Researcher: The target is a PqqD family protein from Bacillota.

Target sequence: MKLKKEFILREIAGEYILVPTGETTLNFNGLITVNELGAFIWNNIEKVNSEEDILKLILDEYEVEENIAREDLNEFLNKLKAAEII

Starting minibinder sequence: SIQEDLLQLFNKLIEAEEPEEERGTIKELAGYAEIVKDPEQKEILELYRKIAENYEKATKEEIDRVSLKHLNYLKRNVNSIPFGNARFPRK

Computed backbone of the complex, before any changes:
């Protein structure tokens, strides 16, 4: 999937942060933190063609029911869309 | 603004991969200690100043401790966006 803004993922003592890079540093003024699942989704988002692909990766990695994972994934992606990151 | 500069410096610190970049960023953060008005923020920047004054002896654990304190301050004082609510056990 295609990103509209550049970030890199960093970790401080178990806290995950999306750090703006490139042009994003000029037009983004906020702090984005994610939990472990959010970091997993982020690390795979550019490697896939669709949300369904990410869902399959989640189901392969985690012990979770498909509809629960789908709902959480949709929520995460909607937040990225609202922040214009995707 | 001062707060935007400090946020950008925090991000630069977290991104730093080389000691020289890390040292320079900590020194820049420390330079704001006399400028900020909020006592909690000032305390954090003074911790960076102490690290900068003796950088060769600073440990990764010391720098991470101050960076975590700074992160927690930012989470309370800027518009932070927490993403991801669910925790699932790994297989």
């Amino acid at each position: 999937m295609k990103l509209k803004k550049e970030f890199i993922l960093r970790e401080i003592a178990g806290e995950y942060i999306l750090v703006p890079t490139g042009e994003t540093t000029l037009n983004f003024n906020g702090l984005i933190t994610v939990n472990e699942l959010g970091a997993f989704i982020w690390n795979n988002i550019e490697k896939v063609n669709s949300e369904e692909d990410i869902l399959k990766l989640i189901l392969d990695e985690y012990e979770v029911e498909e509809n629960i994972a789908r709902e959480d994934l949709n929520e995460f992606l909607n937040k990225l869309k609202a922040a214009e990151i995707i | 603004s001062i707060q935007e500069d400090l946020l950008q410096l925090f991000n630069k610190l977290i991104e730093a991969e080389e000691p020289e970049e890390e040292r320079g960023t900590i020194k820049e953060l420390a330079g704001y200690a006399e400028i900020v008005k909020d006592p909690e923020q000032k305390e954090i920047l003074e911790l960076y100043r102490k690290i900068a004054e003796n950088y060769e002896k600073a440990t990764k654990e010391e720098i991470d401790r101050v960076s975590l304190k700074h992160l927690n301050y930012l989470k309370r004082n800027v518009n932070s966006i927490p993403f991801g609510n669910a925790r699932f056990p790994r297989k």

Modeller: All structures and binding outcomes here are computed predictions, and none has been measured experimentally.

Researcher: What is the expected binding outcome of the binder substitution F83L?

Modeller: Probably much improved binding, so it becomes the running best. In the binder's strand, phenylalanine sits against target I32, V34, F76, K79 and L80. Leucine keeps I32, F76 and K79, along with the backbone hydrogen bonds to target T33 and N35. It gains no partners, so the inference is that a smaller aliphatic side chain fits this largely hydrophobic pocket more comfortably than a rigid ring.

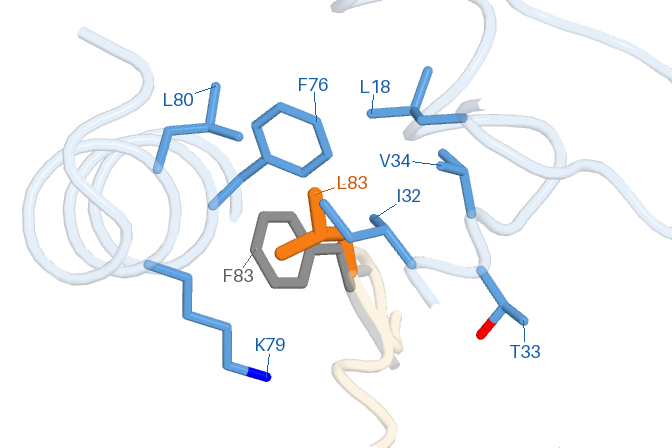
F83L beside target I32, V34, F76, K79 and L80, with the old side chain gray, the new one orange and target residues blue. Dashes in these pictures mark polar contacts in a single prediction; some don't hold up in repeat predictions, and the text doesn't count them.

Researcher: How does the N79M variant fare compared with the running best?

Modeller: It is predicted to fare worse and is dropped. Either residue in this binder loop makes a backbone hydrogen bond with target L31, and the contacts do not explain the decline.

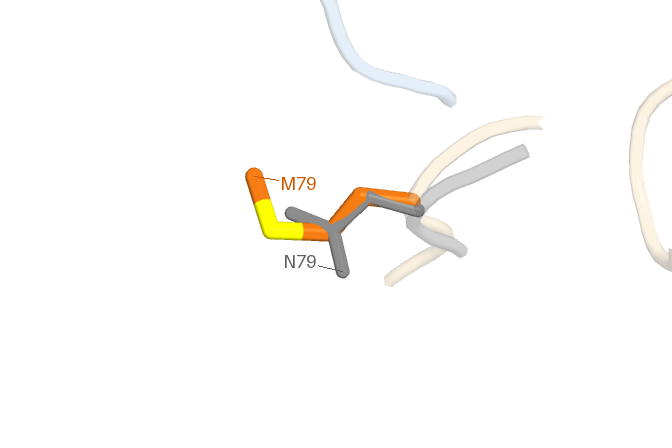
N79M, with no target residue near enough to be drawn.

Researcher: How would binding shift if the binder took on L83V+P89I?

Modeller: It is predicted to weaken, so neither is kept. Valine in the strand trades target I32 for V34, while isoleucine in the tail retains proline's backbone hydrogen bond with target E63. Either the shorter side chain or the loss of proline's rigidity could matter, but this trial cannot separate them.

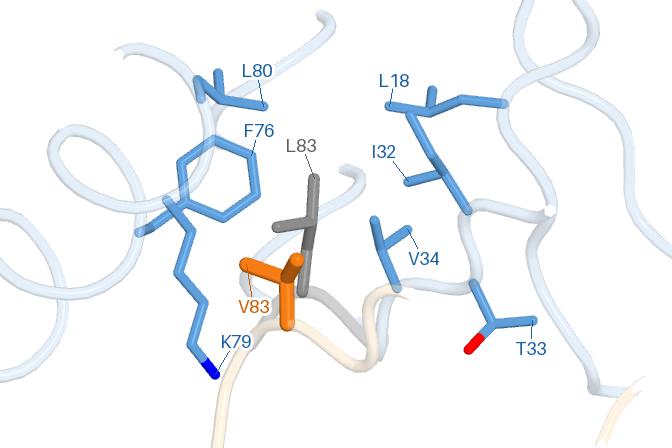
L83V among target I32, V34, F76 and K79.

Researcher: Will D64W let the binder engage the target more strongly?

Modeller: No, far less strongly in the prediction, so D64 stays. The aspartate in helix 4 only grazes target I12, whereas tryptophan presses against I12 and A13. Meanwhile, binder helix 1 loses packing against target N29, P20 and R10, suggesting that the bulky ring disturbs how the neighbouring helix sits.

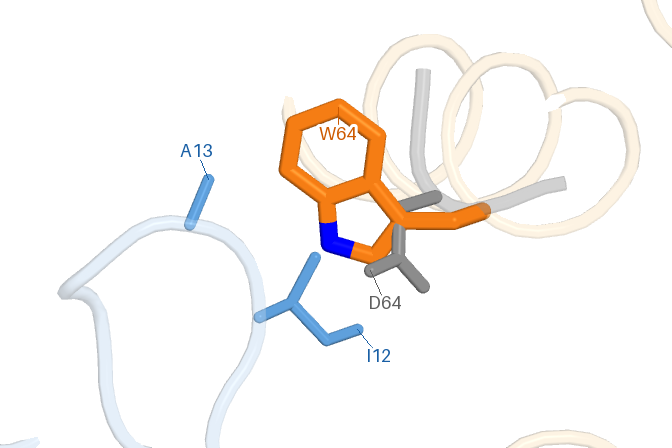
D64W next to target I12 and A13.

Researcher: What outcome is expected from L83V+N85H?

Modeller: Probably unchanged binding, and the running best stands. Valine still reaches target F76 and K79 but loses I32 and the backbone bond to N35. At binder loop position 85, both asparagine and histidine only skim the target, so there may be little to gain or lose.

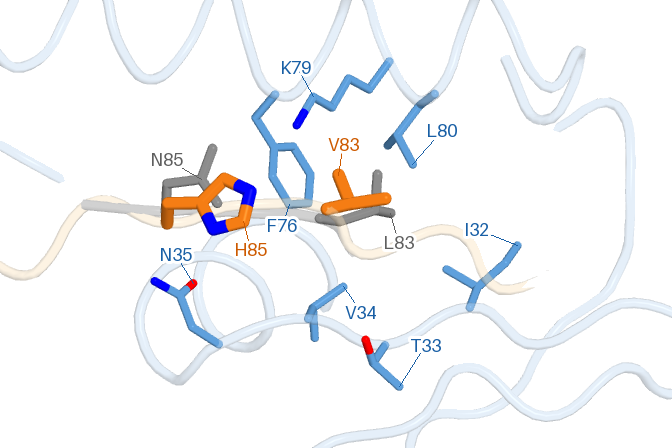
L83V+N85H with target I32, N35, F76 and K79.

Researcher: How does I14E+F88H fare against the target?

Modeller: It is predicted to fare far worse, and both are discarded. In helix 1, I14 lies against target R10, I12 and V19, while glutamate keeps only I12. In the tail, F88 nestles among target L37, Y62, V64, I68, A69 and D72. Histidine hydrogen-bonds to D72 but retains packing only with Y62 and V64. Lost hydrophobic contact is a plausible cause, though neither substitution can be singled out.

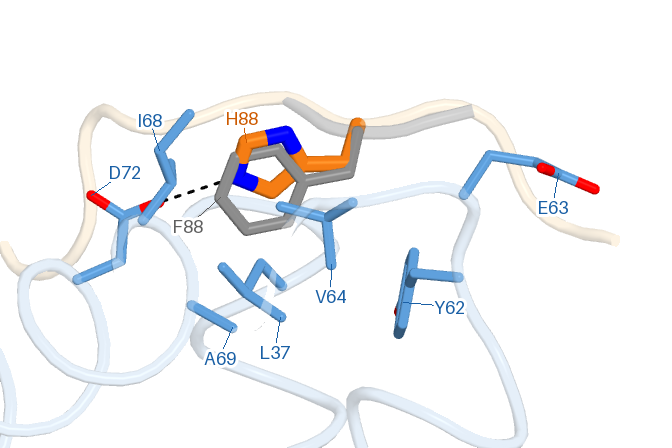
F88H among target L37, Y62, V64, I68, A69 and D72.

Researcher: How would binding shift with L83V alone?

Modeller: It is not expected to shift, so leucine stays. Valine again holds target F76 and K79 while giving up I32 and the backbone bond to N35. Its tolerance here points to P89I, alone or in combination, as the liability in L83V+P89I.

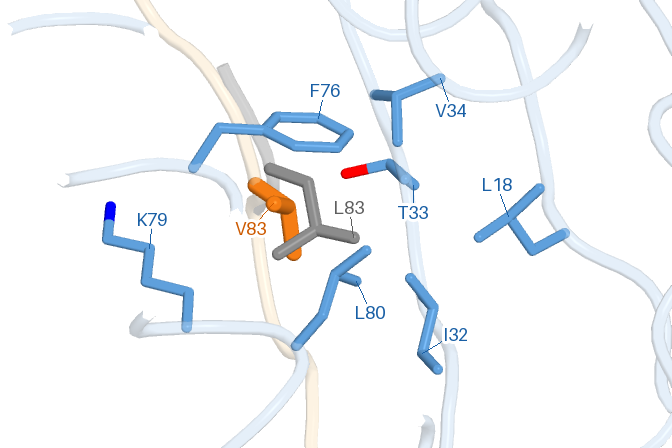
L83V facing target I32, F76 and K79.

Researcher: Will I81M give stronger engagement?

Modeller: No, predicted binding is about as strong, and I81 remains. Both strand residues touch target I32 and make backbone bonds with L31 and T33. Methionine also reaches target A83 without evident benefit, perhaps because backbone pairing is this position's main contribution.

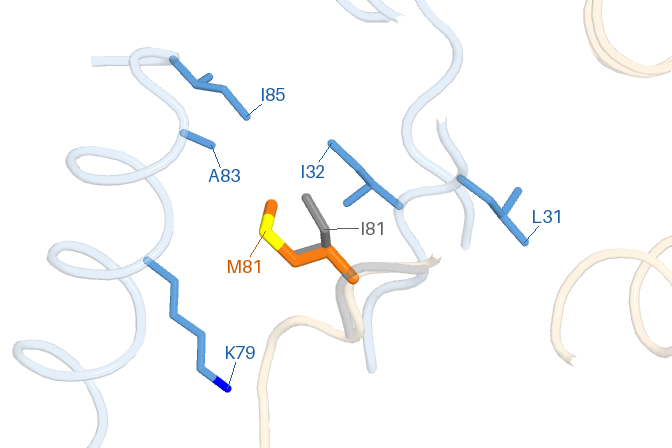
I81M near target L31, I32 and A83.

Researcher: What is the expected outcome of L71Y?

Modeller: Probably greatly diminished binding, so L71 is retained. From helix 4, leucine rests against target E15, I17 and L31. The tyrosine variant cannot be placed reliably on the target, leaving no new contacts to interpret. A larger ring with a polar hydroxyl may simply not fit there.

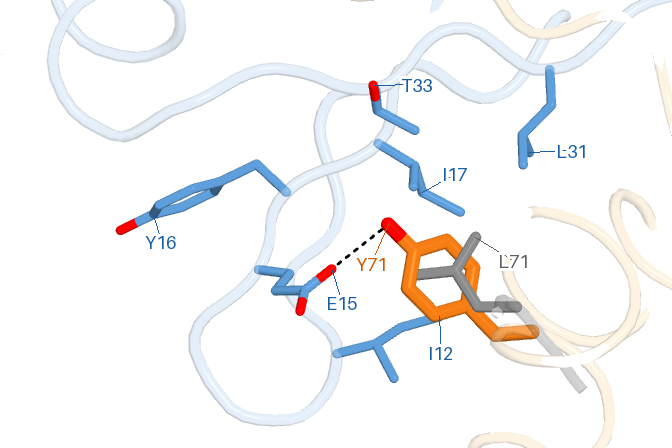
L71Y with target E15, I17 and L31.

Researcher: How does the binder's E15L variant compare with the running best?

Modeller: It is predicted to fare better and is carried forward with F83L. The glutamate in helix 1 touches target I8 and has a backbone hydrogen bond to R10. Leucine lacks that bond but packs against target I8, R10 and V19. A nonpolar side chain probably suits this patch of aliphatic residues and arginine's hydrocarbon stem.

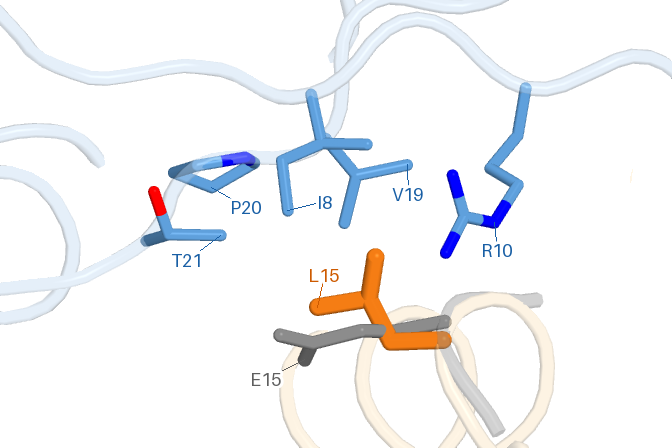
E15L beside target I8, R10 and V19.

Researcher: How would binding shift if the binder now took on L83F?

Modeller: It is expected to weaken, so leucine is kept. In this background both side chains contact target I32, V34, F76, K79 and L80, with the same backbone bonds. Leucine is thus favored over phenylalanine in both backgrounds, presumably for its shape, since the partners alone do not explain it.

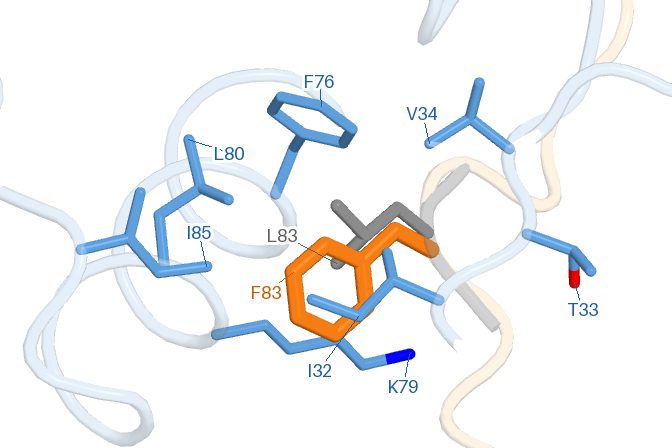
L83F among target I32, V34, F76, K79 and L80.

Researcher: Will L15M+L68P let the binder hold the target more strongly?

Modeller: No, less strongly as modelled, and the pair is dropped. Methionine preserves leucine's contacts with target I8, R10 and V19. In helix 4, proline swaps contact with target E15 for I12 and A13, while binder F10 and I14 lose target I17. Proline lacks the amide hydrogen a helix relies on and may distort it, but its effect is not isolated.

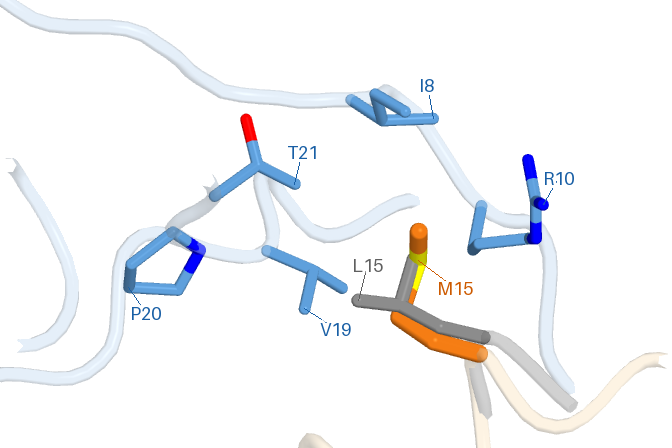
L15M near target I8, R10 and V19.

Researcher: What binding outcome is expected for R87E?

Modeller: Probably unchanged binding, and R87 stays. Either side chain in this binder loop merely brushes target N35, which may be why reversing the charge matters so little.

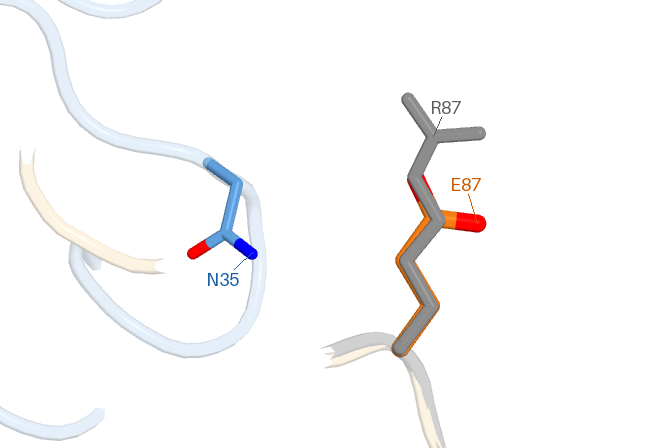
R87E beside target N35.

Researcher: How does the A86N variant fare?

Modeller: About equally in the prediction, so it is not adopted. Both loop residues touch target D72 and make a backbone hydrogen bond to N35. Asparagine adds a hydrogen bond to D72, which may only repay the cost of shedding water.

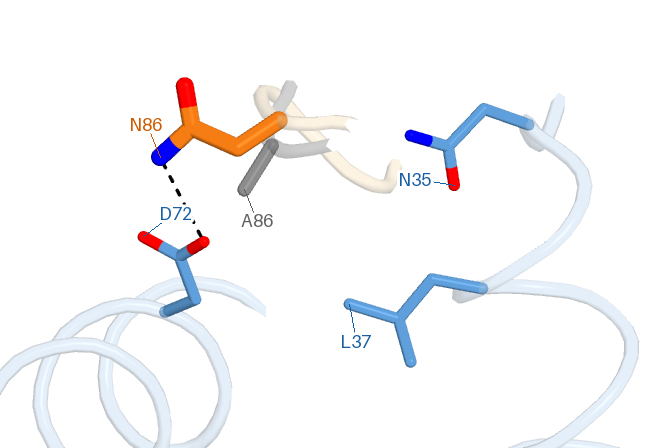
A86N with target N35, L37 and D72.

Researcher: How would L83M shift binding?

Modeller: No real shift is predicted, and L83 remains. Methionine keeps the backbone bonds and target I32, F76, K79 and L80, losing V34. Together with valine, it suggests that the pocket accepts several aliphatic shapes more readily than phenylalanine.

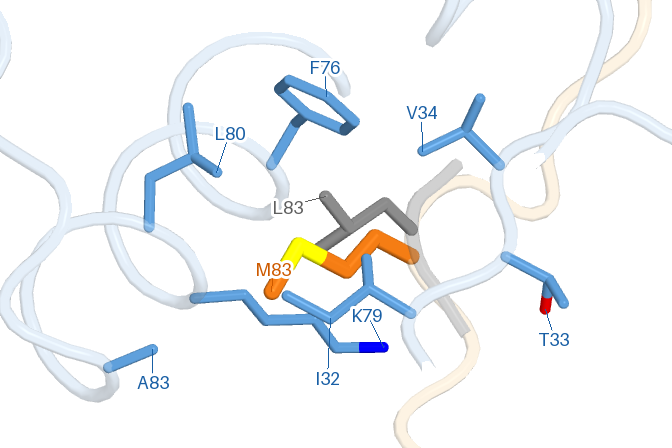
L83M among target I32, F76, K79 and L80.

Researcher: Will S67A make the binder engage more strongly?

Modeller: No, about as strongly by prediction, so serine stays. In helix 4 it rests against target I12, which alanine scarcely reaches. That contact and the hydroxyl appear to contribute little.

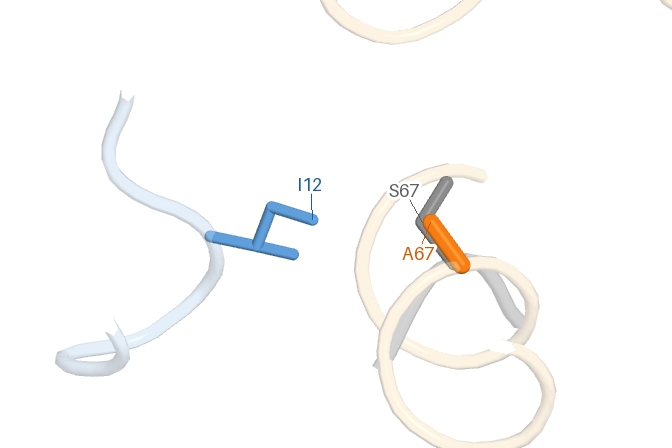
S67A next to target I12.

Researcher: What is the expected outcome of L68K+G84E?

Modeller: Probably unchanged binding, and neither is kept. In helix 4, lysine replaces leucine's packing against target E15 with a salt bridge and also touches A13. In the loop, glutamate loses glycine's backbone hydrogen bond to target N35, although binder N85 picks one up. Gains and losses may cancel, or both substitutions may be neutral.

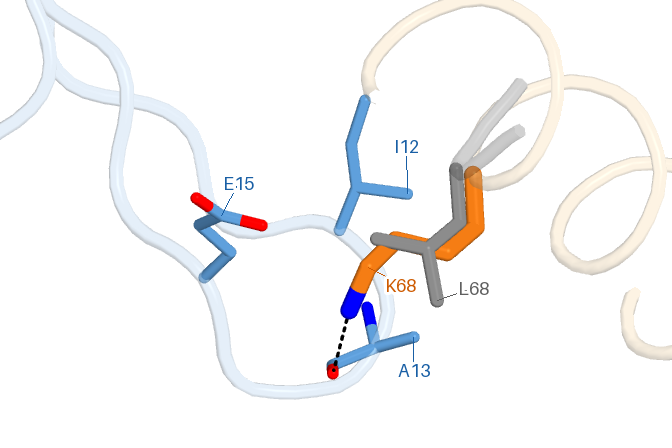
L68K near target I12, A13 and E15.

Researcher: How does I14Q+S80H fare compared with the running best?

Modeller: It is predicted to fare better, and both are carried forward. In helix 1, glutamine keeps target I12 and gives up isoleucine's packing with R10 and I17, making a backbone hydrogen bond to R10 instead. In the strand, serine hardly reaches target L31 and T33, whereas histidine lies against both and hydrogen-bonds to T33. Fuller coverage of that target strand could help, but neither substitution is tested alone.

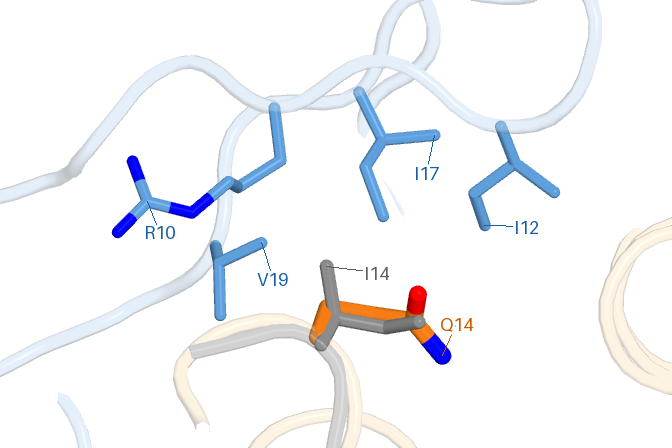
I14Q with target R10, I12, I17 and V19.

Researcher: Which design is best overall?

Modeller: The one carrying I14Q+E15L+S80H+F83L. Its interface is confidently modelled, and it is predicted to bind far better than the start.

Its sequence is: SIQEDLLQLFNKLQLAEEPEEERGTIKELAGYAEIVKDPEQKEILELYRKIAENYEKATKEEIDRVSLKHLNYLKRNVNHIPLGNARFPRK

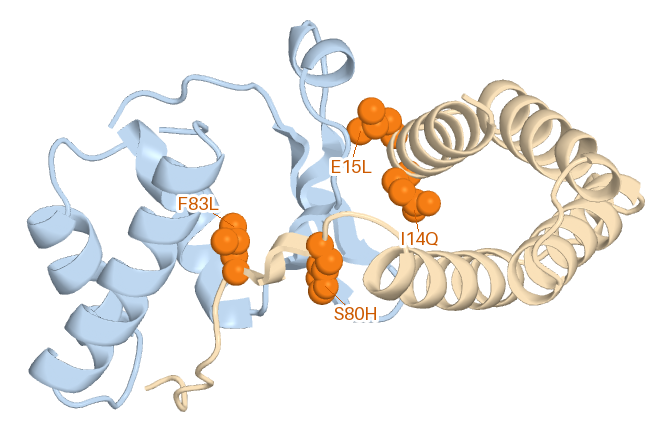
The whole final complex, with the target pale blue, the binder pale orange and side chains that differ from the start as orange spheres.

Researcher: What does this target want from a binder?

Modeller: The predictions favor a binder strand whose positions 81 and 83 pair with the backbone of target L31, T33 and N35. Position 83 does best with an aliphatic side chain in the pocket by target F76, with leucine, valine and methionine comparable. They also favor leucine at binder 15, against target I8 and V19, and at binder 71, against target I17 and L31. Binder Q14 and H80 are favored as a pair. In the tail, the best design keeps F88 in the hydrophobic site around target Y62, followed by P89 and by R90, which forms salt bridges with target E36 and E61.

The predictions disfavor phenylalanine at binder 83, tryptophan at 64, tyrosine at 71 and methionine at 79, along with the pairs I14E+F88H, L15M+L68P and L83V+P89I. The substitutions tried at binder 67 and 84 to 87 make little difference, and an extra hydrogen bond or salt bridge does not by itself ensure better predicted binding.